User: The target is a lysozyme inhibitor LprI family protein from Nostocales, possibly one domain of it.

Target sequence: MNVCTQLSYQNADQKLNQVYQQLLPKLEKSRRQKLIFAQQAWIKFRDTSCEFEKSRYEQGSIVATVYLTCLEKTTKQRTQQLQEYLKPDP

Starting binder: SSSNRRRLRRQWRRFARREVKKKGEEEILILVSSSRQSLFLDVVALLLENGVDLESAFNSAASYMSPELQEVFKEFLKEVKESS

The predicted pose of the binder on its target:
Amino acid sequence: MNVCTQLSYQNADQKLNQVYQQLLPKLEKSRRQKLIFAQQAWIKFRDTSCEFEKSRYEQGSIVATVYLTCLEKTTKQRTQQLQEYLKPDP
Amino acid sequence: SSSNRRRLRRQWRRFARREVKKKGEEEILILVSSSRQSLFLDVVALLLENGVDLESAFNSAASYMSPELQEVFKEFLKEVKESS
Repeated sequence: MNVCTQLSYQNADQKLNQVYQQLLPKLEKSRRQKLIFAQQAWIKFRDTSCEFEKSRYEQGSIVATVYLTCLEKTTKQRTQQLQEYLKPDP
Repeated sequence: SSSNRRRLRRQWRRFARREVKKKGEEEILILVSSSRQSLFLDVVALLLENGVDLESAFNSAASYMSPELQEVFKEFLKEVKESS
């Protein structure tokens, strides 16, 4: 496994969690619950989609690299989506 | 945030430190990432607030996870039960 790939995913995952944790307390209670369940559905989608992506490969370091790169990319996309909710209304 | 969320986070930190010693830090950090652990704890706390029993809350919050990750949270459940 490439250490740089592991660190890149970990950094993206930590950033997502930071943005999510910043957003939660800004929401009314009912919207907070909706975000929690939306995030749960999204993580399930991310994890299973990346398992599907890596299933094209048999074994070795390429399998882990494919999986972690998929996780990093989709995690960065979600972080951008959540960051839009932190912006004030136009 | 409820007192359940704060209590579960404290218990999780103790448990996770032991798991790091057992399985190795890098493997645990990839498997039980910041977003996966934080969300799991938020879902369990929310279900407890809605009157769901502890075991059912854990099972529901972990139901979408890989078998390996589910085993980690099953071990955590045992510790939480023993502490209550």

All structures and binding effects here are computed predictions, not measurements.

Rate D42I as a change to the binder's binding.

Reply: Harmful, most likely, in the predictions. Asp42, on the binder's third helix, hydrogen-bonds to target Tyr20 and rests against Ile36. Isoleucine keeps the Ile36 contact and reaches target Leu24, but the added nonpolar contact apparently cannot replace the hydrogen bond.

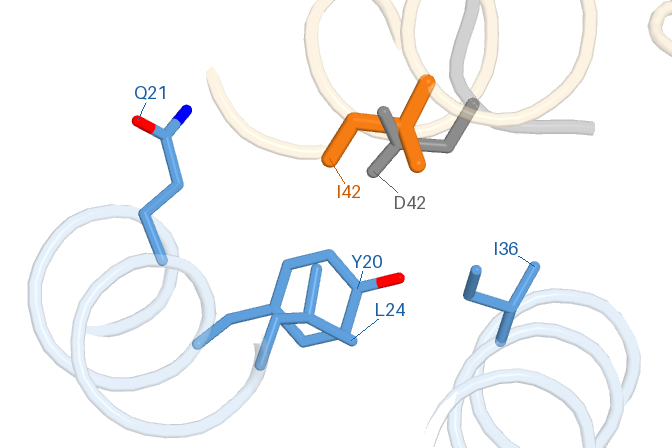
D42I, with the old side chain gray, the new one orange, and target Tyr20, Gln21, Leu24 and Ile36 blue. The close-ups each come from a single predicted structure, whose polar contacts are dashed; the description keeps to bonds found in a majority of the models.

User: Hypothetically, would E26L make binding worse or better?

Reply: Neither, as modelled. Glu26, on the binder's second helix, lies against target Gln6, while leucine finds no steady partner. Binder Ile30 also leaves Gln6, suggesting that this patch contributes little.

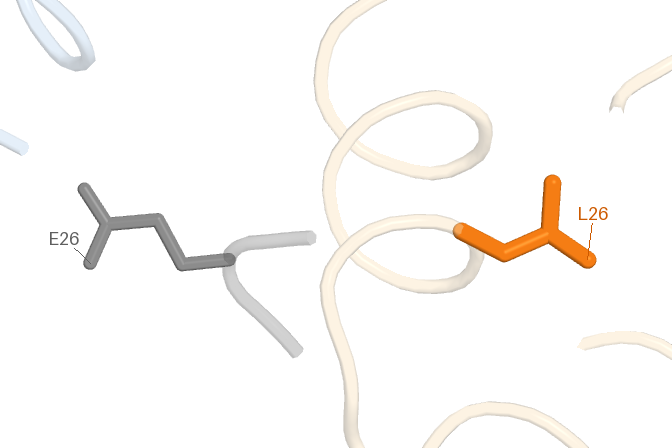
E26L, with the old binder laid onto the new pose and no target residue near enough to draw.

User: Does S34R give stronger binding than the parent sequence?

Reply: No, predicted binding is about the same. At the start of the binder's third helix, arginine loses serine's contact with target Gln14 but stays against Asn17. The hydrogen bond to target Asp13 comes from the backbone and survives the swap.

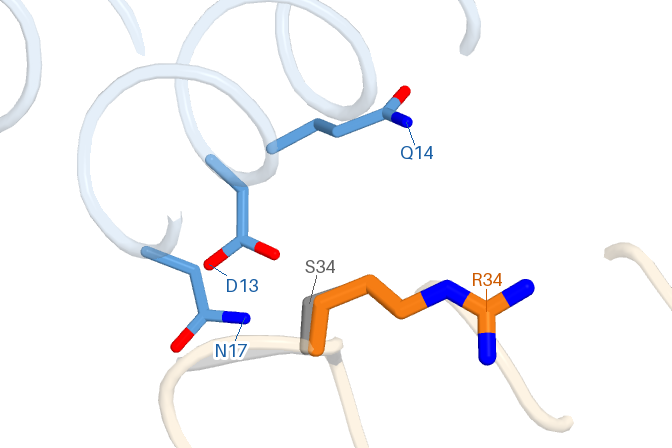
S34R beside target Asp13, Gln14 and Asn17.

User: How would you rate D42L?

Reply: Very harmful, the predictions suggest. Leucine touches target Tyr20 but cannot hydrogen-bond to it, and the contact with target Ile36 disappears. Both nonpolar replacements fare worse than aspartate, so the tyrosine probably wants a polar partner. The binder keeps Asp42.

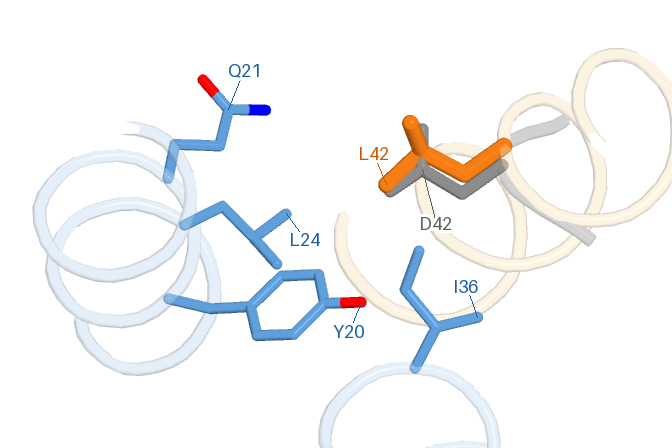
D42L among target Tyr20, Gln21, Leu24 and Ile36.

User: Would L46K make binding worse or better?

Reply: Far worse, by prediction. Leu46, further along the binder's third helix, leans on target Gln33 and Phe37, and lysine retains only Gln33. A positive charge may be unwelcome so near target Arg32, though that is an inference.

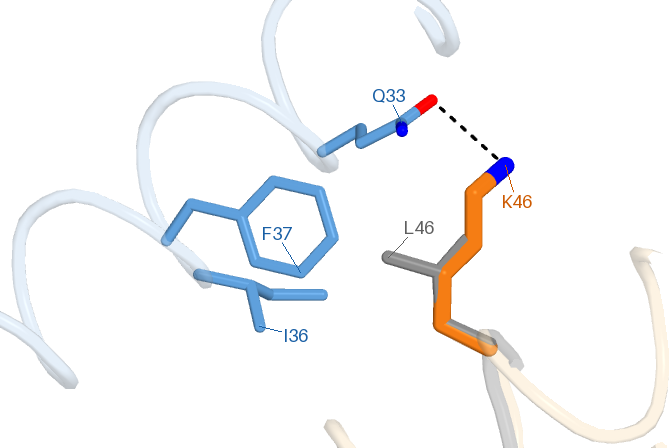
L46K beside target Gln33, Ile36 and Phe37.

User: Do R5M, R9M and S33V together strengthen binding?

Reply: No, predicted binding weakens greatly, and the mutant cannot be placed reliably on the target. In the parent sequence, Arg5 and Arg9 on the first helix hydrogen-bond to target Gln21, and loop residue Ser33 to target Tyr9 and Asp13. Nonpolar replacements would give up those bonds, but no single change can be blamed.

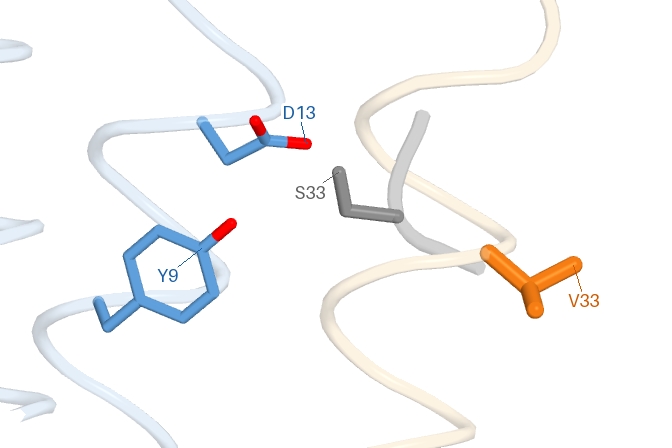
S33V near target Tyr9 and Asp13, with the mutant laid onto the parent's pose.

User: Rate L29N with S35K.

Reply: Most likely very harmful, with no dependable bound arrangement predicted. Binder Leu29, on the second helix, only grazes target Gln10, whereas Ser35, on the third, hydrogen-bonds to target Asp13 through backbone and side chain. Lysine may be too long for that spot despite its complementary charge, although its effect is not isolated.

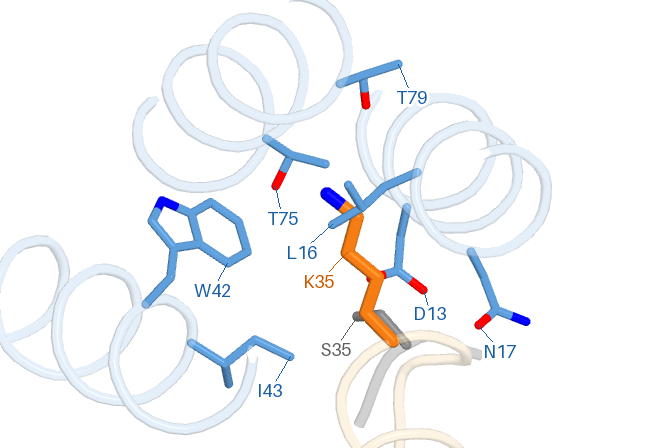
S35K laid onto the parent's pose, near target Asp13, Leu16, Asn17, Trp42 and Ile43.

User: Hypothetically, is binding worse or better with S34Y?

Reply: Neither, in the predictions. Tyrosine preserves the backbone bond to target Asp13 and the contacts with Gln14 and Asn17. As with arginine, a large side chain seems to fit without adding anything.

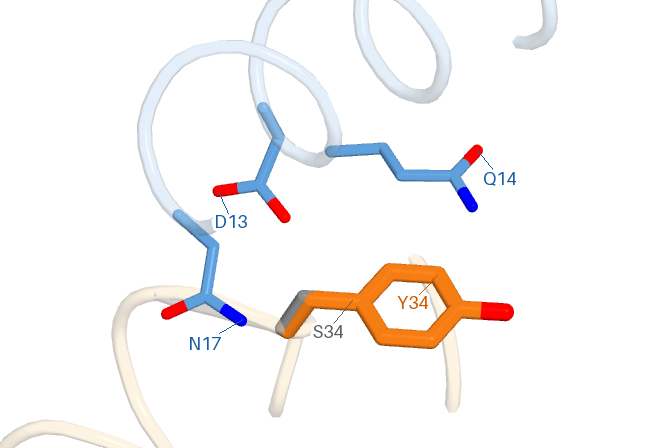
S34Y beside target Asp13, Gln14 and Asn17.

User: Does I30G with L46E bind more strongly than the parent sequence?

Reply: No, computed binding roughly matches it. Glycine removes most of binder Ile30's contact with target Gln6. Binder Glu46 gives up target Phe37 but forms a salt bridge with Arg32, hydrogen-bonds to Gln33 and touches Ile36. Gains and losses may cancel, or both may be small. The starting binder remains the parent sequence.

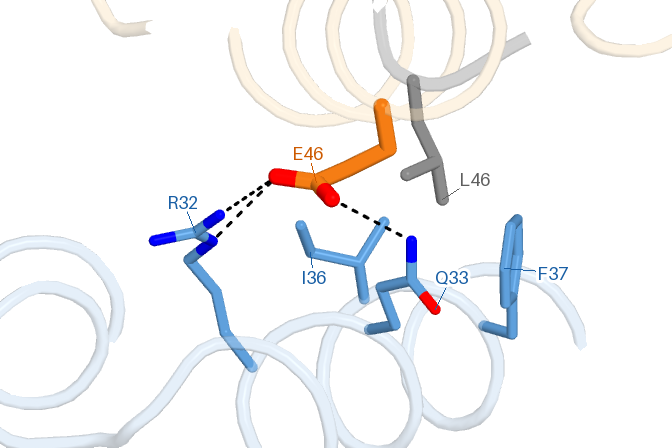
L46E among target Arg32, Gln33, Ile36 and Phe37.

User: Rate the combination of S33T, L39I and Y64F.

Reply: Beneficial, most likely, as modelled, and this mutant becomes the parent sequence. Binder Thr33 keeps a hydroxyl bonded to target Asp13, and now rests against Tyr9 instead of hydrogen-bonding to it. On the binder's third helix, Ile39 meets target Ile36, Gln39, Gln40 and Ile43, as leucine does. On its fourth, Phe64 retains target Ile43 and Lys44 but leaves Gln40. These conservative changes may refine the fit, but the contacts offer no clear explanation.

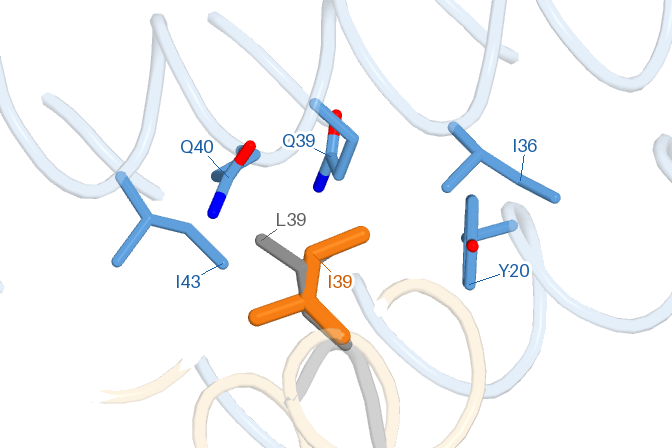
L39I among target Tyr20, Ile36, Gln39, Gln40 and Ile43.

User: Would R36E make this binder worse or better?

Reply: Better, by prediction, and the change is carried forward. Arg36, on the binder's third helix, forms a salt bridge with target Asp47 but sits near the positive Arg46. Glutamate reverses this, pairing with Arg46 while lying near the negative Asp47. Each has both attraction and repulsion, so this position is presumably better placed to pair with Arg46.

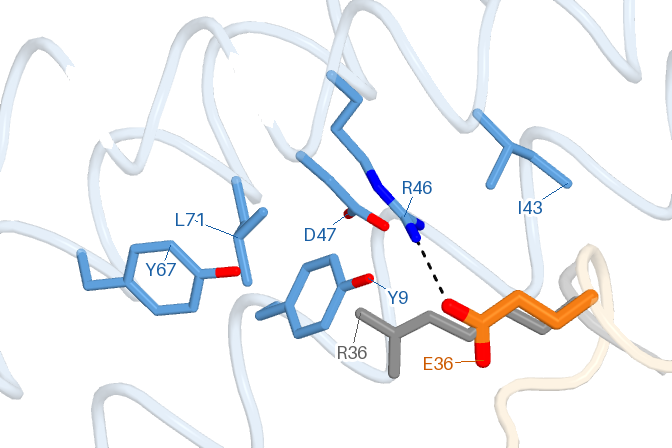
R36E near target Tyr9, Ile43, Arg46, Asp47, Tyr67 and Leu71.

User: Does S2N bring about stronger binding?

Reply: No, expected binding is about level with the parent sequence. Neither serine nor asparagine steadily touches the target from this loop at the binder's N-terminus, and Ser2 stays.

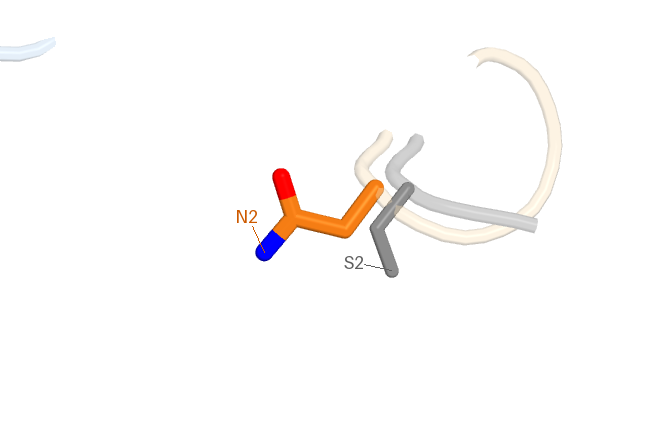
S2N, with no target residue close enough to draw.

User: Rate L46E with M65F.

Reply: Beneficial, the predictions suggest, and both join the parent sequence. Binder Glu46 trades target Phe37 for a hydrogen bond to Gln33 and contact with Ile36, here without the Arg32 salt bridge. Phe65, in a binder loop, lies against target Ile43 as methionine does, perhaps more snugly. Binder Ser35 also gains a hydrogen bond to the backbone of target Asn17. Neither change can be credited alone.

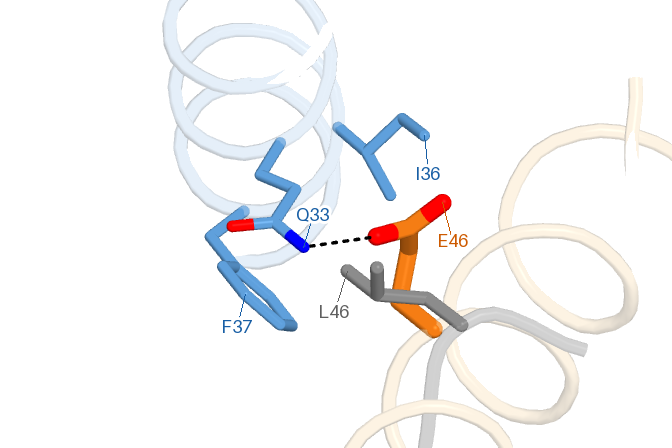
L46E beside target Gln33, Ile36 and Phe37.

User: Hypothetically, would S34P worsen or improve binding?

Reply: Neither, as computed. Proline has no backbone amide hydrogen, so it loses the bond to target Asp13 while still touching Asn17. Binder Thr33 and Ser35 still hold Asp13, which may explain the tolerance. The parent sequence keeps Ser34.

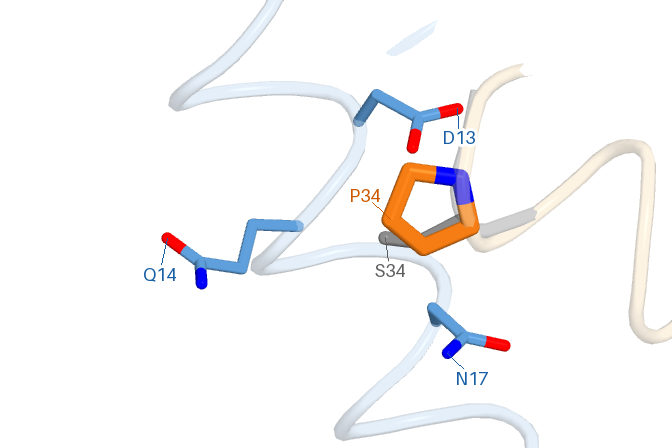
S34P beside target Asp13, Gln14 and Asn17.

User: Do L29P, S38N and E71K give stronger binding than the parent sequence?

Reply: No, predicted binding is similar, and none is kept. Ser38, on the binder's third helix, hydrogen-bonds to target Asn17 and Gln21 and touches Tyr20; asparagine keeps only the Asn17 bond. Binder Pro29 loses a glancing contact with target Gln10, and position 71, on the fifth helix, has no steady partner either way. The contacts do not explain why these losses cost so little.

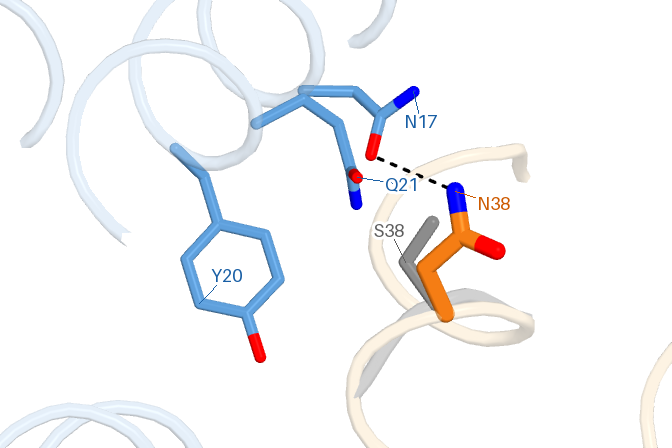
S38N beside target Asn17, Tyr20 and Gln21.

User: Rate E36A, A61E and S66N together.

Reply: Very harmful, most likely, by prediction. Binder Ala36 loses the salt bridge to target Arg46. Glu61, on the binder's fourth helix, turns a faint contact with target Gln40 into a hydrogen bond, while loop residue Asn66 loses serine's slight contact with target Asp47. Binder Ser35 also loses its bond to target Asn17. The missing salt bridge is a plausible cause, but it is not isolated.

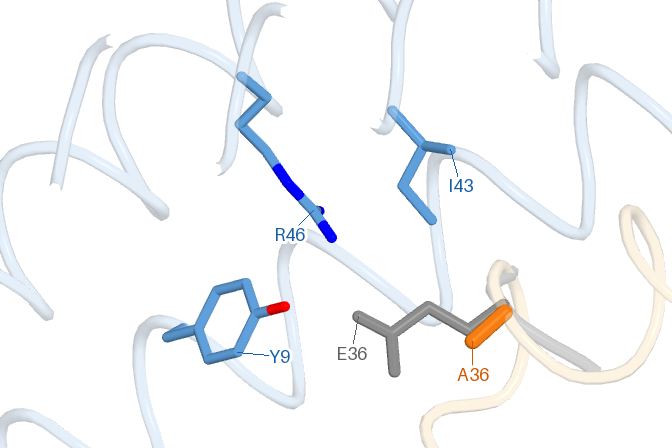
E36A near target Tyr9, Ile43 and Arg46.

User: Which design is best overall, and what does this target want?

Reply: The best carries S33T, R36E, L39I, L46E, Y64F and M65F. It is predicted to bind far better than the start, with a confidently modelled interface.

Final binder: SSSNRRRLRRQWRRFARREVKKKGEEEILILVTSSEQSIFLDVVAELLENGVDLESAFNSAASFFSPELQEVFKEFLKEVKESS

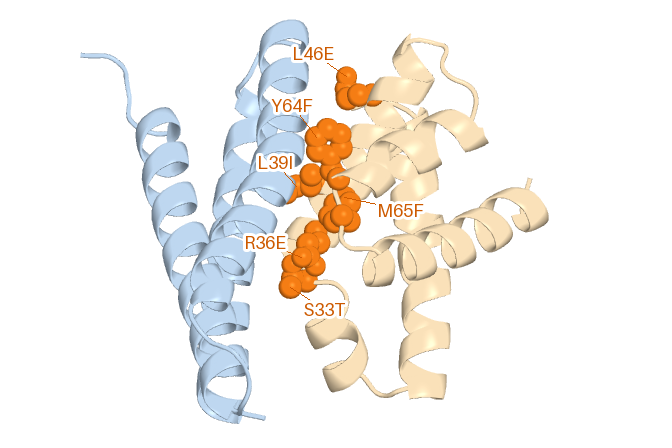
The final complex, with the target pale blue, the binder pale orange and side chains that differ from the start as orange spheres.

The predictions favor an interface carried by the binder's third helix and the loop before it. They favor small hydroxyl side chains at binder positions 33 and 35 for target Asp13, glutamate at 36 for target Arg46, and aspartate at 42 for target Tyr20. The two acidic residues have the clearest support, because single changes test them.

The favored nonpolar contacts come from binder Ile39 and Phe65 around target Ile43, and binder Phe64 against target Gln40, Ala41 and Lys44. Binder position 46 accepts leucine or glutamate beside target Gln33. Support for the new residues at these positions comes only from combined changes. Binder positions 2, 26 and 34 appear tolerant.

The predictions argue against nonpolar replacements for binder Asp42 and against lysine at 46. Less certainly, they disfavor lysine at 35, removing the charge at 36, and making positions 5, 9 and 33 nonpolar together.